# A nanobody against a Flavobacterium minimal CRISPR polymerase domain protein

The target is a minimal CRISPR polymerase domain-containing protein from an unclassified Flavobacterium, possibly just one domain of it. The site is mostly helical, mixing charged, polar and hydrophobic side chains.

Target sequence: MHNIYIRIDCDNVGDKIEFALYNDDPETAQKISDSIKINIKWLIDNMNQISKGKVLLIGSDDILFETNEEFFNIQKLENLRQEFFMKTNITLSIGVGISIIDALTNLNIAKISGKNRIILNRHSL

Starting nanobody: QVQLVESGGGLVQPGGSLRLSCAASGFTFSDYVMNWYRQVPGQGLEWVTSINIFGNTLYADSVKGRFTVSRDNPKSTVSLQMNSLKPEDTGVYYCMAEDVFKYGLKHWGQGTQVTVSS

This is the structural model for those sequences.
């Protein structure tokens, strides 16, 4: 049984906040920031519910999560990605791997491939 | 008082259309994701579609291409246009509002019956 690492990053948060500020709308910028903060907590709580994993790193708009192969379910992760978008209008780029470096590498692949997706290492499956 | 009132249900033949509406009051409608669920006889509650506070939508595979959700924030209403209706679409349709700023607070309507039958 292998550990599975999930690296999650919110797409374009800085750009969306700055766009609101350039439009002289700090109220919208604040709403975006508040929504992300609340819904990162929601995401962590739901990832804990669908797996017996743990958070290794939590930032304002990013997460590193650890679980094991037994509890990992890609469709449930995809559902959480879509729900996060519905709650925040922010897309997630996600890298999944059997090591932290695999997850980071796959996150970078997700970002250069157009963001808003989950990338898995084929050799870790 | 928070209130969600669905309307527009009824009896329709297969292949027909209905337009459901959900009128909201007692909360800041523009801060809520609006959802449609249905209770199909003999089955559990099924998610149908959602529309977020920016107007982006998501559909269950079973209704994609046939159903269209929309919202009118000034009128505090969400609508569901249902086309090419099938007998399997029969059920009680509920609107649900989910607050994206307050701990996932949810409000449910009382439902409207849709019956697709010859």
């Amino acid at each position: 049984m292998h550990n599975i690492y999930i690296r999650i990053d919110c797409d374009n948060v800085g750009d969306k906040i700055e766009f609101a500020l350039y439009n002289d709308d700090p109220e919208t910028a604040q709403k975006i920031s508040d929504s992300i903060k609340i819904n990162i907590k929601w995401l962590i709580d739901n990832m804990n519910q669908i797996s017996k994993g743990k958070v290794l790193l939590i930032g304002s708009d990013d997460i590193l999560f650890e679980t094991n192969e037994e509890f990992f379910n890609i469709q449930k992760l995809e559902n959480l990605r879509q729900e996060f978008f519905m709650k925040t209008n922010i897309t997630l780029s996600i890298g999944v791997g059997i090591s932290i470096i695999d997850a980071l590498t796959n996150l970078n692949i997700a970002k250069i491939s157009g963001k808003n997706r989950i990338i898995l290492n084929r050799h870790s499956l | 008082q928070v209130q969600l009132v669905e309307s527009g249900g009824g009896l329709v033949q297969p292949g027909g259309s209905l337009r459901l509406s959900c009128a909201a009051s007692g909360f800041t409608f523009s801060d809520y994701v609006m959802n449609w669920y249905r209770q199909v006889p003999g089955q559990g509650l099924e998610w149908v579609t959602s529309i977020n506070i920016f107007g982006n939508t998501l559909y269950a595979d079973s209704v994609k291409g046939r159903f269209t959700v929309s919202r009118d924030n000034p009128k505090s209403t969400v609508s569901l246009q249902m086309n090419s209706l099938k007998p399997e679409d029969t059920g009680v349709y509920y609107c649900m509002a989910e607050d994206v700023f307050k701990y996932g607070l949810k409000h449910w309507g009382q439902g409207t019956q849709v019956t697709v039958s010859s």

All structures and binding effects here are computed, not measured. Numbering is sequential along each chain and follows no antibody scheme.

The site spans target residues T28 to D45 and Q82 to N89. The nanobody's CDR1 pairs D31 with target K31. In CDR2, N52, F54, N56 and L58 cover target Q82, F85, M86 and N89. In CDR3, E98 and V100 meet target K87, while F101 lies on target K31 and S35. Replacements are always in the nanobody, each design builds on the current lead, and the starting sequence holds that place first.

## L58R+E98D+L105N

Against the target, L58R+E98D+L105N is predicted to perform far better than the starting nanobody. In CDR2, R58 keeps leucine's contact with target M86 but loses Q82. In CDR3, the shorter D98 retains the salt bridge to target K87, and position 105 makes no lasting contact before or after.

The gains are elsewhere: nanobody F101 reaches target D34, and Y103 reaches target K41. CDR3 may be seating better, though no single replacement can be credited. All three carry forward.

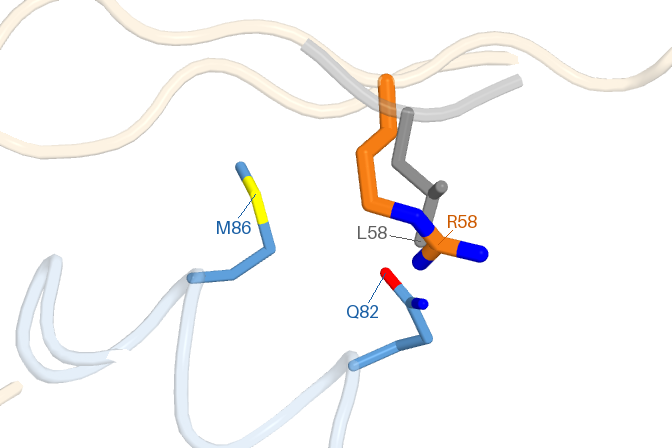
L58R beside target Q82 and M86, with the old side chain gray, the new one orange and target residues blue. Dashes in these pictures mark polar contacts in a single prediction; the discussion ignores those that don't recur across predictions.

## F54Y+T57A+Y103W

The computed effect of F54Y+T57A+Y103W on binding is negative. Y54 rests on target N89 as phenylalanine did, A57 gives up a marginal touch on target M86, and nanobody V33 picks up M86. Y103 lay against target K41 and W42 and hydrogen-bonded to D45, whereas tryptophan keeps only W42. Losing the tyrosine hydroxyl is a plausible cost, and the lead stays.

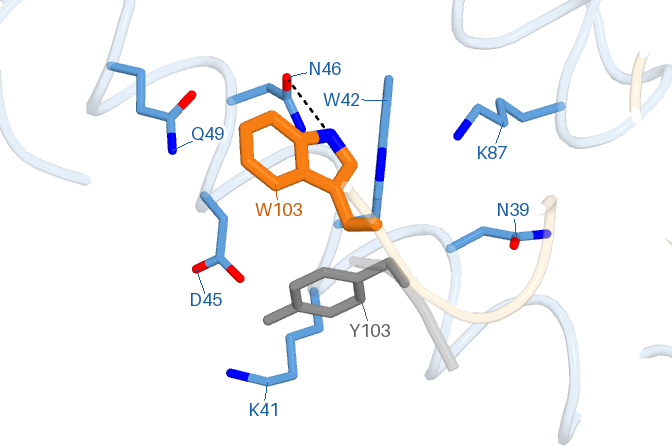
Y103W with target K41, W42 and D45.

## F54V+V100I+F101V

Applied to the current lead, F54V+V100I+F101V is predicted to be strongly detrimental to binding. The variant has no reliable placement, so only the old contacts can guide us. F54 covered target N89, and F101 spread over target K31, D34 and S35, surfaces a valine would struggle to match. V100 sat against target S35 and K87, its backbone hydrogen-bonded to N39, and isoleucine may crowd that spot.

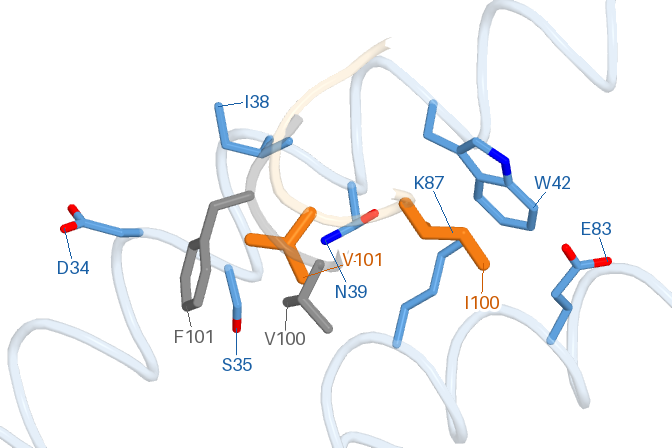
F101V and V100I near target D34, S35, N39 and K87, overlaid on the earlier pose.

## I51F+T57I

The I51F+T57I variant is expected to outperform the current lead. Neither CDR2 position does much directly: 51 only grazes target M86 before and after, and 57 loses its faint contact there. However, nanobody N52 gains a hydrogen bond to the target M86 backbone, and F54 extends onto target T28 and K31. I suspect the pair adjusts how the loop sits. Both replacements are kept.

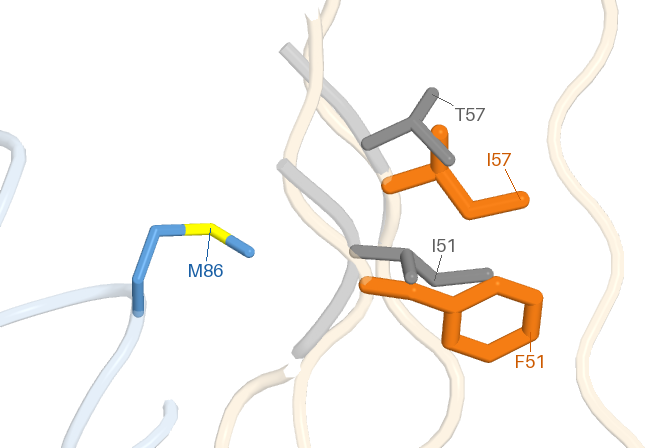
I51F and T57I beside target M86.

## F51I+D98E

The modelled effect of F51I+D98E is strongly negative, and the complex cannot be placed with confidence. Both replacements restore starting residues. D98 bridges to target K87 while lying near the like-charged E83, so a longer acid might worsen that repulsion. Yet E98 formed the bridge at the start, and losing F51 could matter as much.

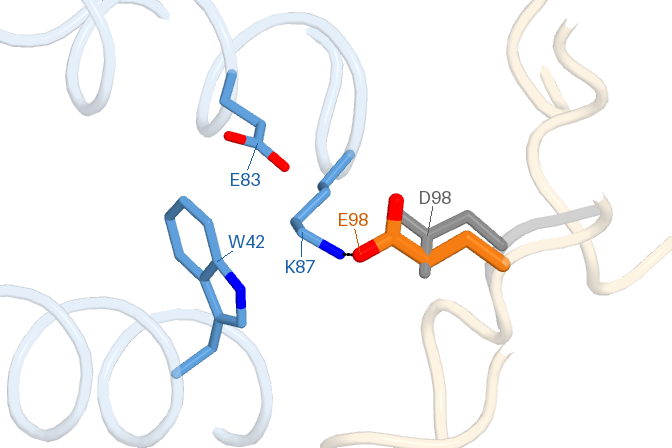
D98E with target W42, E83 and K87.

## F51N+N52K

F51N+N52K is predicted to harm binding greatly, leaving no dependable pose. N52 nestles against target M86 and hydrogen-bonds to both its backbone and N89. A long, charged lysine is unlikely to reproduce that short-range geometry, although removing the neighbouring ring may contribute.

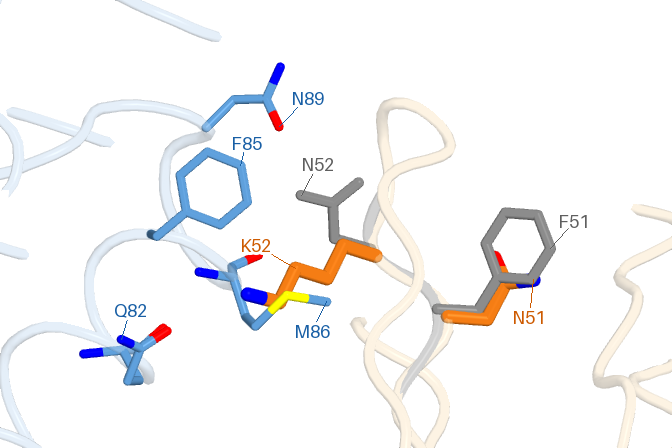
N52K and F51N near target M86 and N89, overlaid on the earlier pose.

## F51I+F101S

Against the target, F51I+F101S fares far worse than the current lead in the prediction. Serine surrenders the ring's contacts with target K31, D34 and S35 and merely brushes I38. Position 51 still grazes target M86, but nanobody F54 comes off target T28, K31 and I32. That fits an indirect role for F51, though F101 shares target K31 with F54 and might also support it.

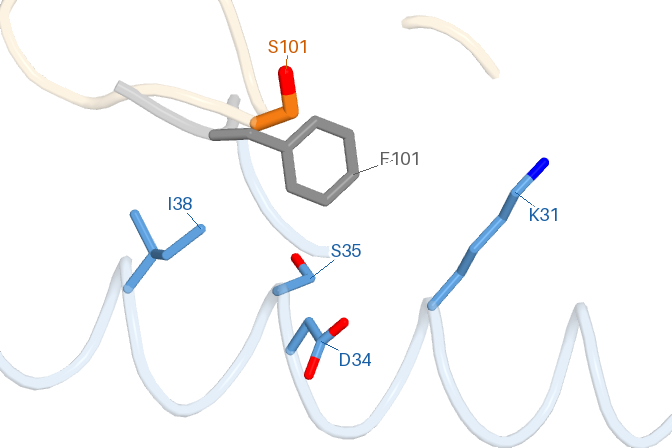
F101S with target K31, D34, S35 and I38.

## N56F+V100Y

The predicted effect of N56F+V100Y is a large loss, with no settled binding mode. N56 lies on target F85 and hydrogen-bonds to N89, a bond that a phenylalanine side chain cannot make. Tyrosine also puts a bulky ring where valine fitted between target S35 and K87. Either could be responsible.

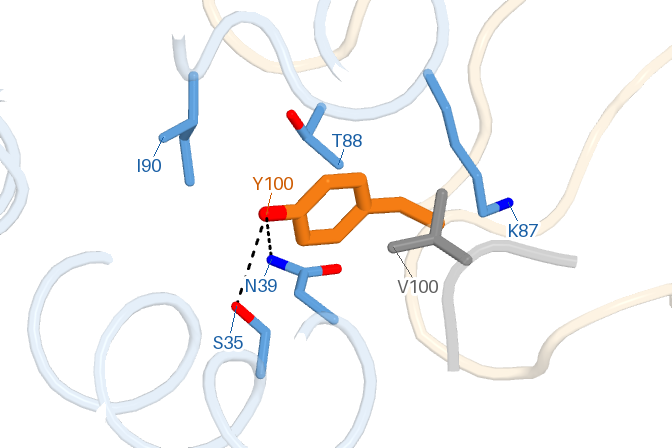
V100Y with target S35, N39 and K87.

## V100L+K102L

In this nanobody, V100L+K102L is expected to be very damaging to binding, and its placement is uncertain. K102 has no persistent target contact, which makes position 100 the more obvious suspect. Leucine is longer than valine and branches farther out, perhaps disturbing the backbone bond to target N39. An effect of L102 on the loop remains possible.

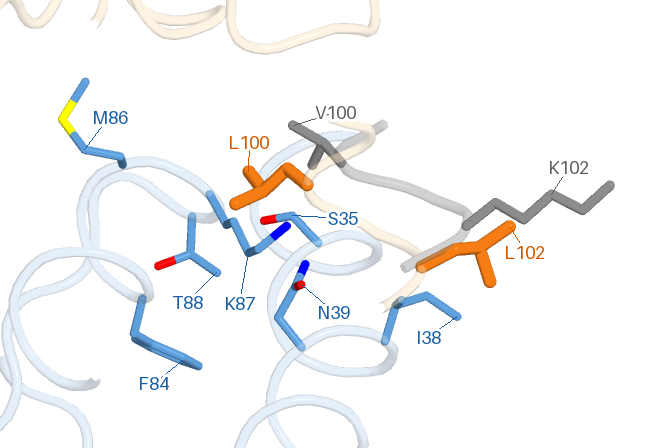
V100L and K102L near target S35, N39 and K87, overlaid on the earlier pose.

## S50M+V100Y+Y103K

The S50M+V100Y+Y103K variant is computed to fall far below the current lead, without a trustworthy pose. Methionine adds bulk where S50 skimmed target M86, and tyrosine enlarges position 100. Y103 lay along target I38, K41, W42 and D45, hydrogen-bonding to the last. Lysine could in principle pair with D45, but it lacks the ring and brings positive charge toward target K41.

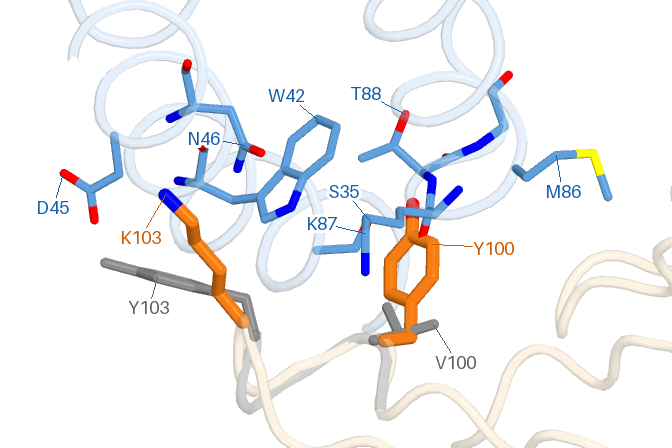
V100Y and Y103K near target S35, W42, D45 and K87, overlaid on the earlier pose.

## N52F

The effect of N52F on predicted binding is sharply negative, with no convincing complex. This replacement stands alone, so the loss belongs to position 52. A ring cannot supply the amide's hydrogen bonds to target N89 and the M86 backbone, and it may simply be too large.

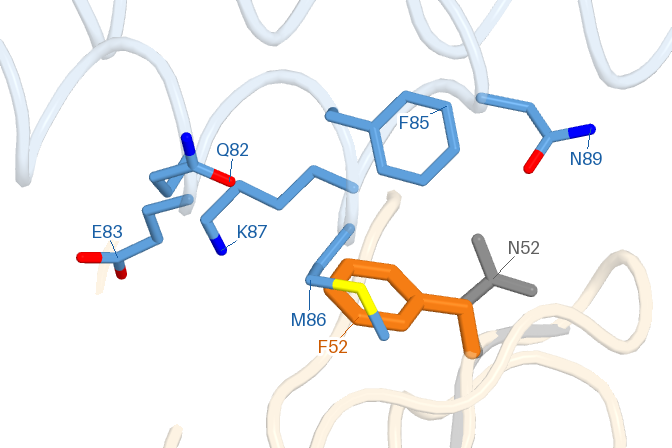
N52F near target F85, M86 and N89, overlaid on the earlier pose.

## Y103W

Applied alone, Y103W is predicted to be highly detrimental, and no reliable pose emerges. Tyrosine offers a ring to target I38, K41 and W42 and a hydroxyl to D45. The wider indole probably cannot satisfy both needs, which agrees with the contacts lost in F54Y+T57A+Y103W.

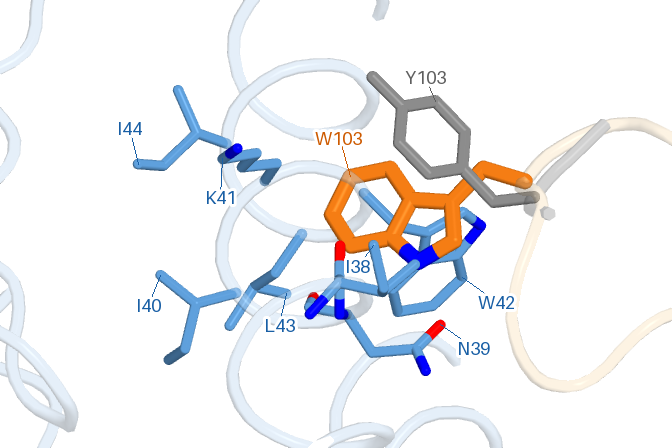
Y103W near target I38, K41 and W42, overlaid on the earlier pose.

## F54M+K102R

F54M+K102R is modelled as performing far worse than the current lead, with its position on the target unresolved. F54 spans target T28, K31, I32, T88 and N89, tying the two stretches of the site together. Flexible methionine may be a poor substitute for that flat ring. Arginine preserves the charge at a position without steady contacts, but cannot be ruled out.

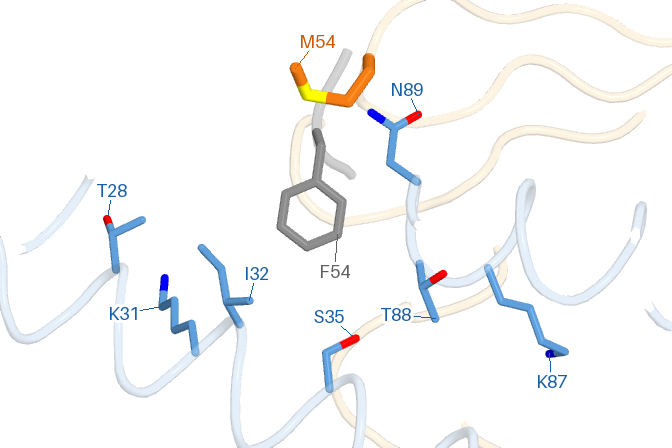
F54M with target T28, K31, I32, T88 and N89.

## N56S

The computed effect of N56S on binding is positive. Serine, like asparagine, rests on target F85 and hydrogen-bonds to N89, so the contacts do not explain the gain. Perhaps the smaller side chain makes that bond with less strain. This design becomes the current lead.

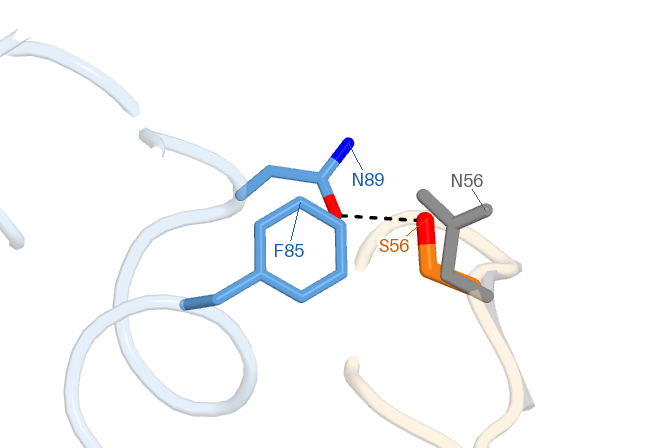
N56S beside target F85 and N89.

## S56G

S56G is predicted to be detrimental to binding. Glycine loses the hydrogen bond to target N89 and only skims F85, M86 and N89. Nanobody N52 gains a bond to the target F85 backbone and F54 reaches target S35, but these apparently fail to offset the missing hydroxyl or a looser loop. Serine stays.

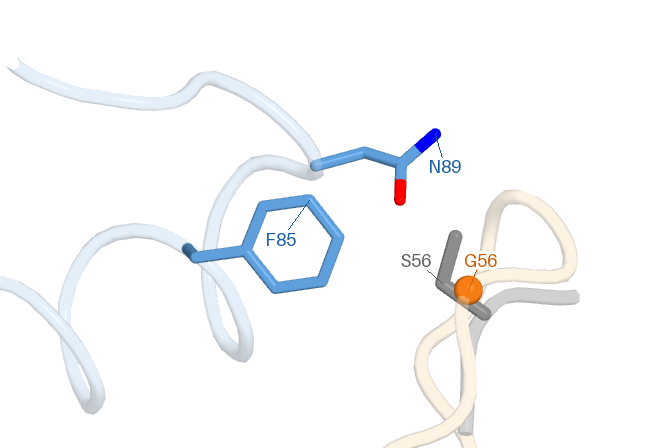
S56G beside target F85 and N89.

## The resulting nanobody

The best design overall carries I51F+N56S+T57I+L58R+E98D+L105N. It is predicted to bind far better than the start, with a confidently modelled interface in which R58 also hydrogen-bonds to target Q82.

Final sequence: QVQLVESGGGLVQPGGSLRLSCAASGFTFSDYVMNWYRQVPGQGLEWVTSFNIFGSIRYADSVKGRFTVSRDNPKSTVSLQMNSLKPEDTGVYYCMADDVFKYGNKHWGQGTQVTVSS

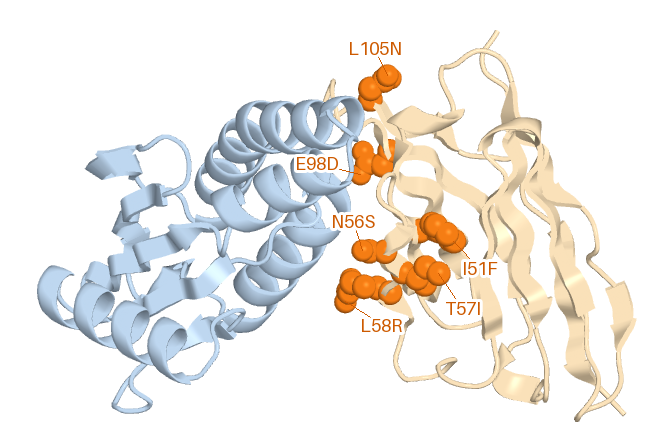
The final complex, with the target pale blue, the nanobody pale orange and side chains that differ from the start as orange spheres.

## What this target wants

Around target F85, M86 and N89, the predictions favor compact hydrogen-bonding side chains: asparagine at nanobody position 52 and serine at 56. They favor phenylalanine at 54 and 101 against the helix bearing target K31, and tyrosine at 103, with its hydroxyl on target D45. Valine suits position 100, since every design enlarging it does poorly in the models, though always alongside other replacements.

Nanobody D31 and D98 supply acids for target K31 and K87, and R58 covers target Q82 and M86. F51 with I57 appears to help indirectly, but these, like R58 and D98, were never tested singly.

The clearest things to avoid are phenylalanine at 52, tryptophan at 103 and glycine at 56. More tentatively, the predictions discourage removing the rings at 51, 54 and 101.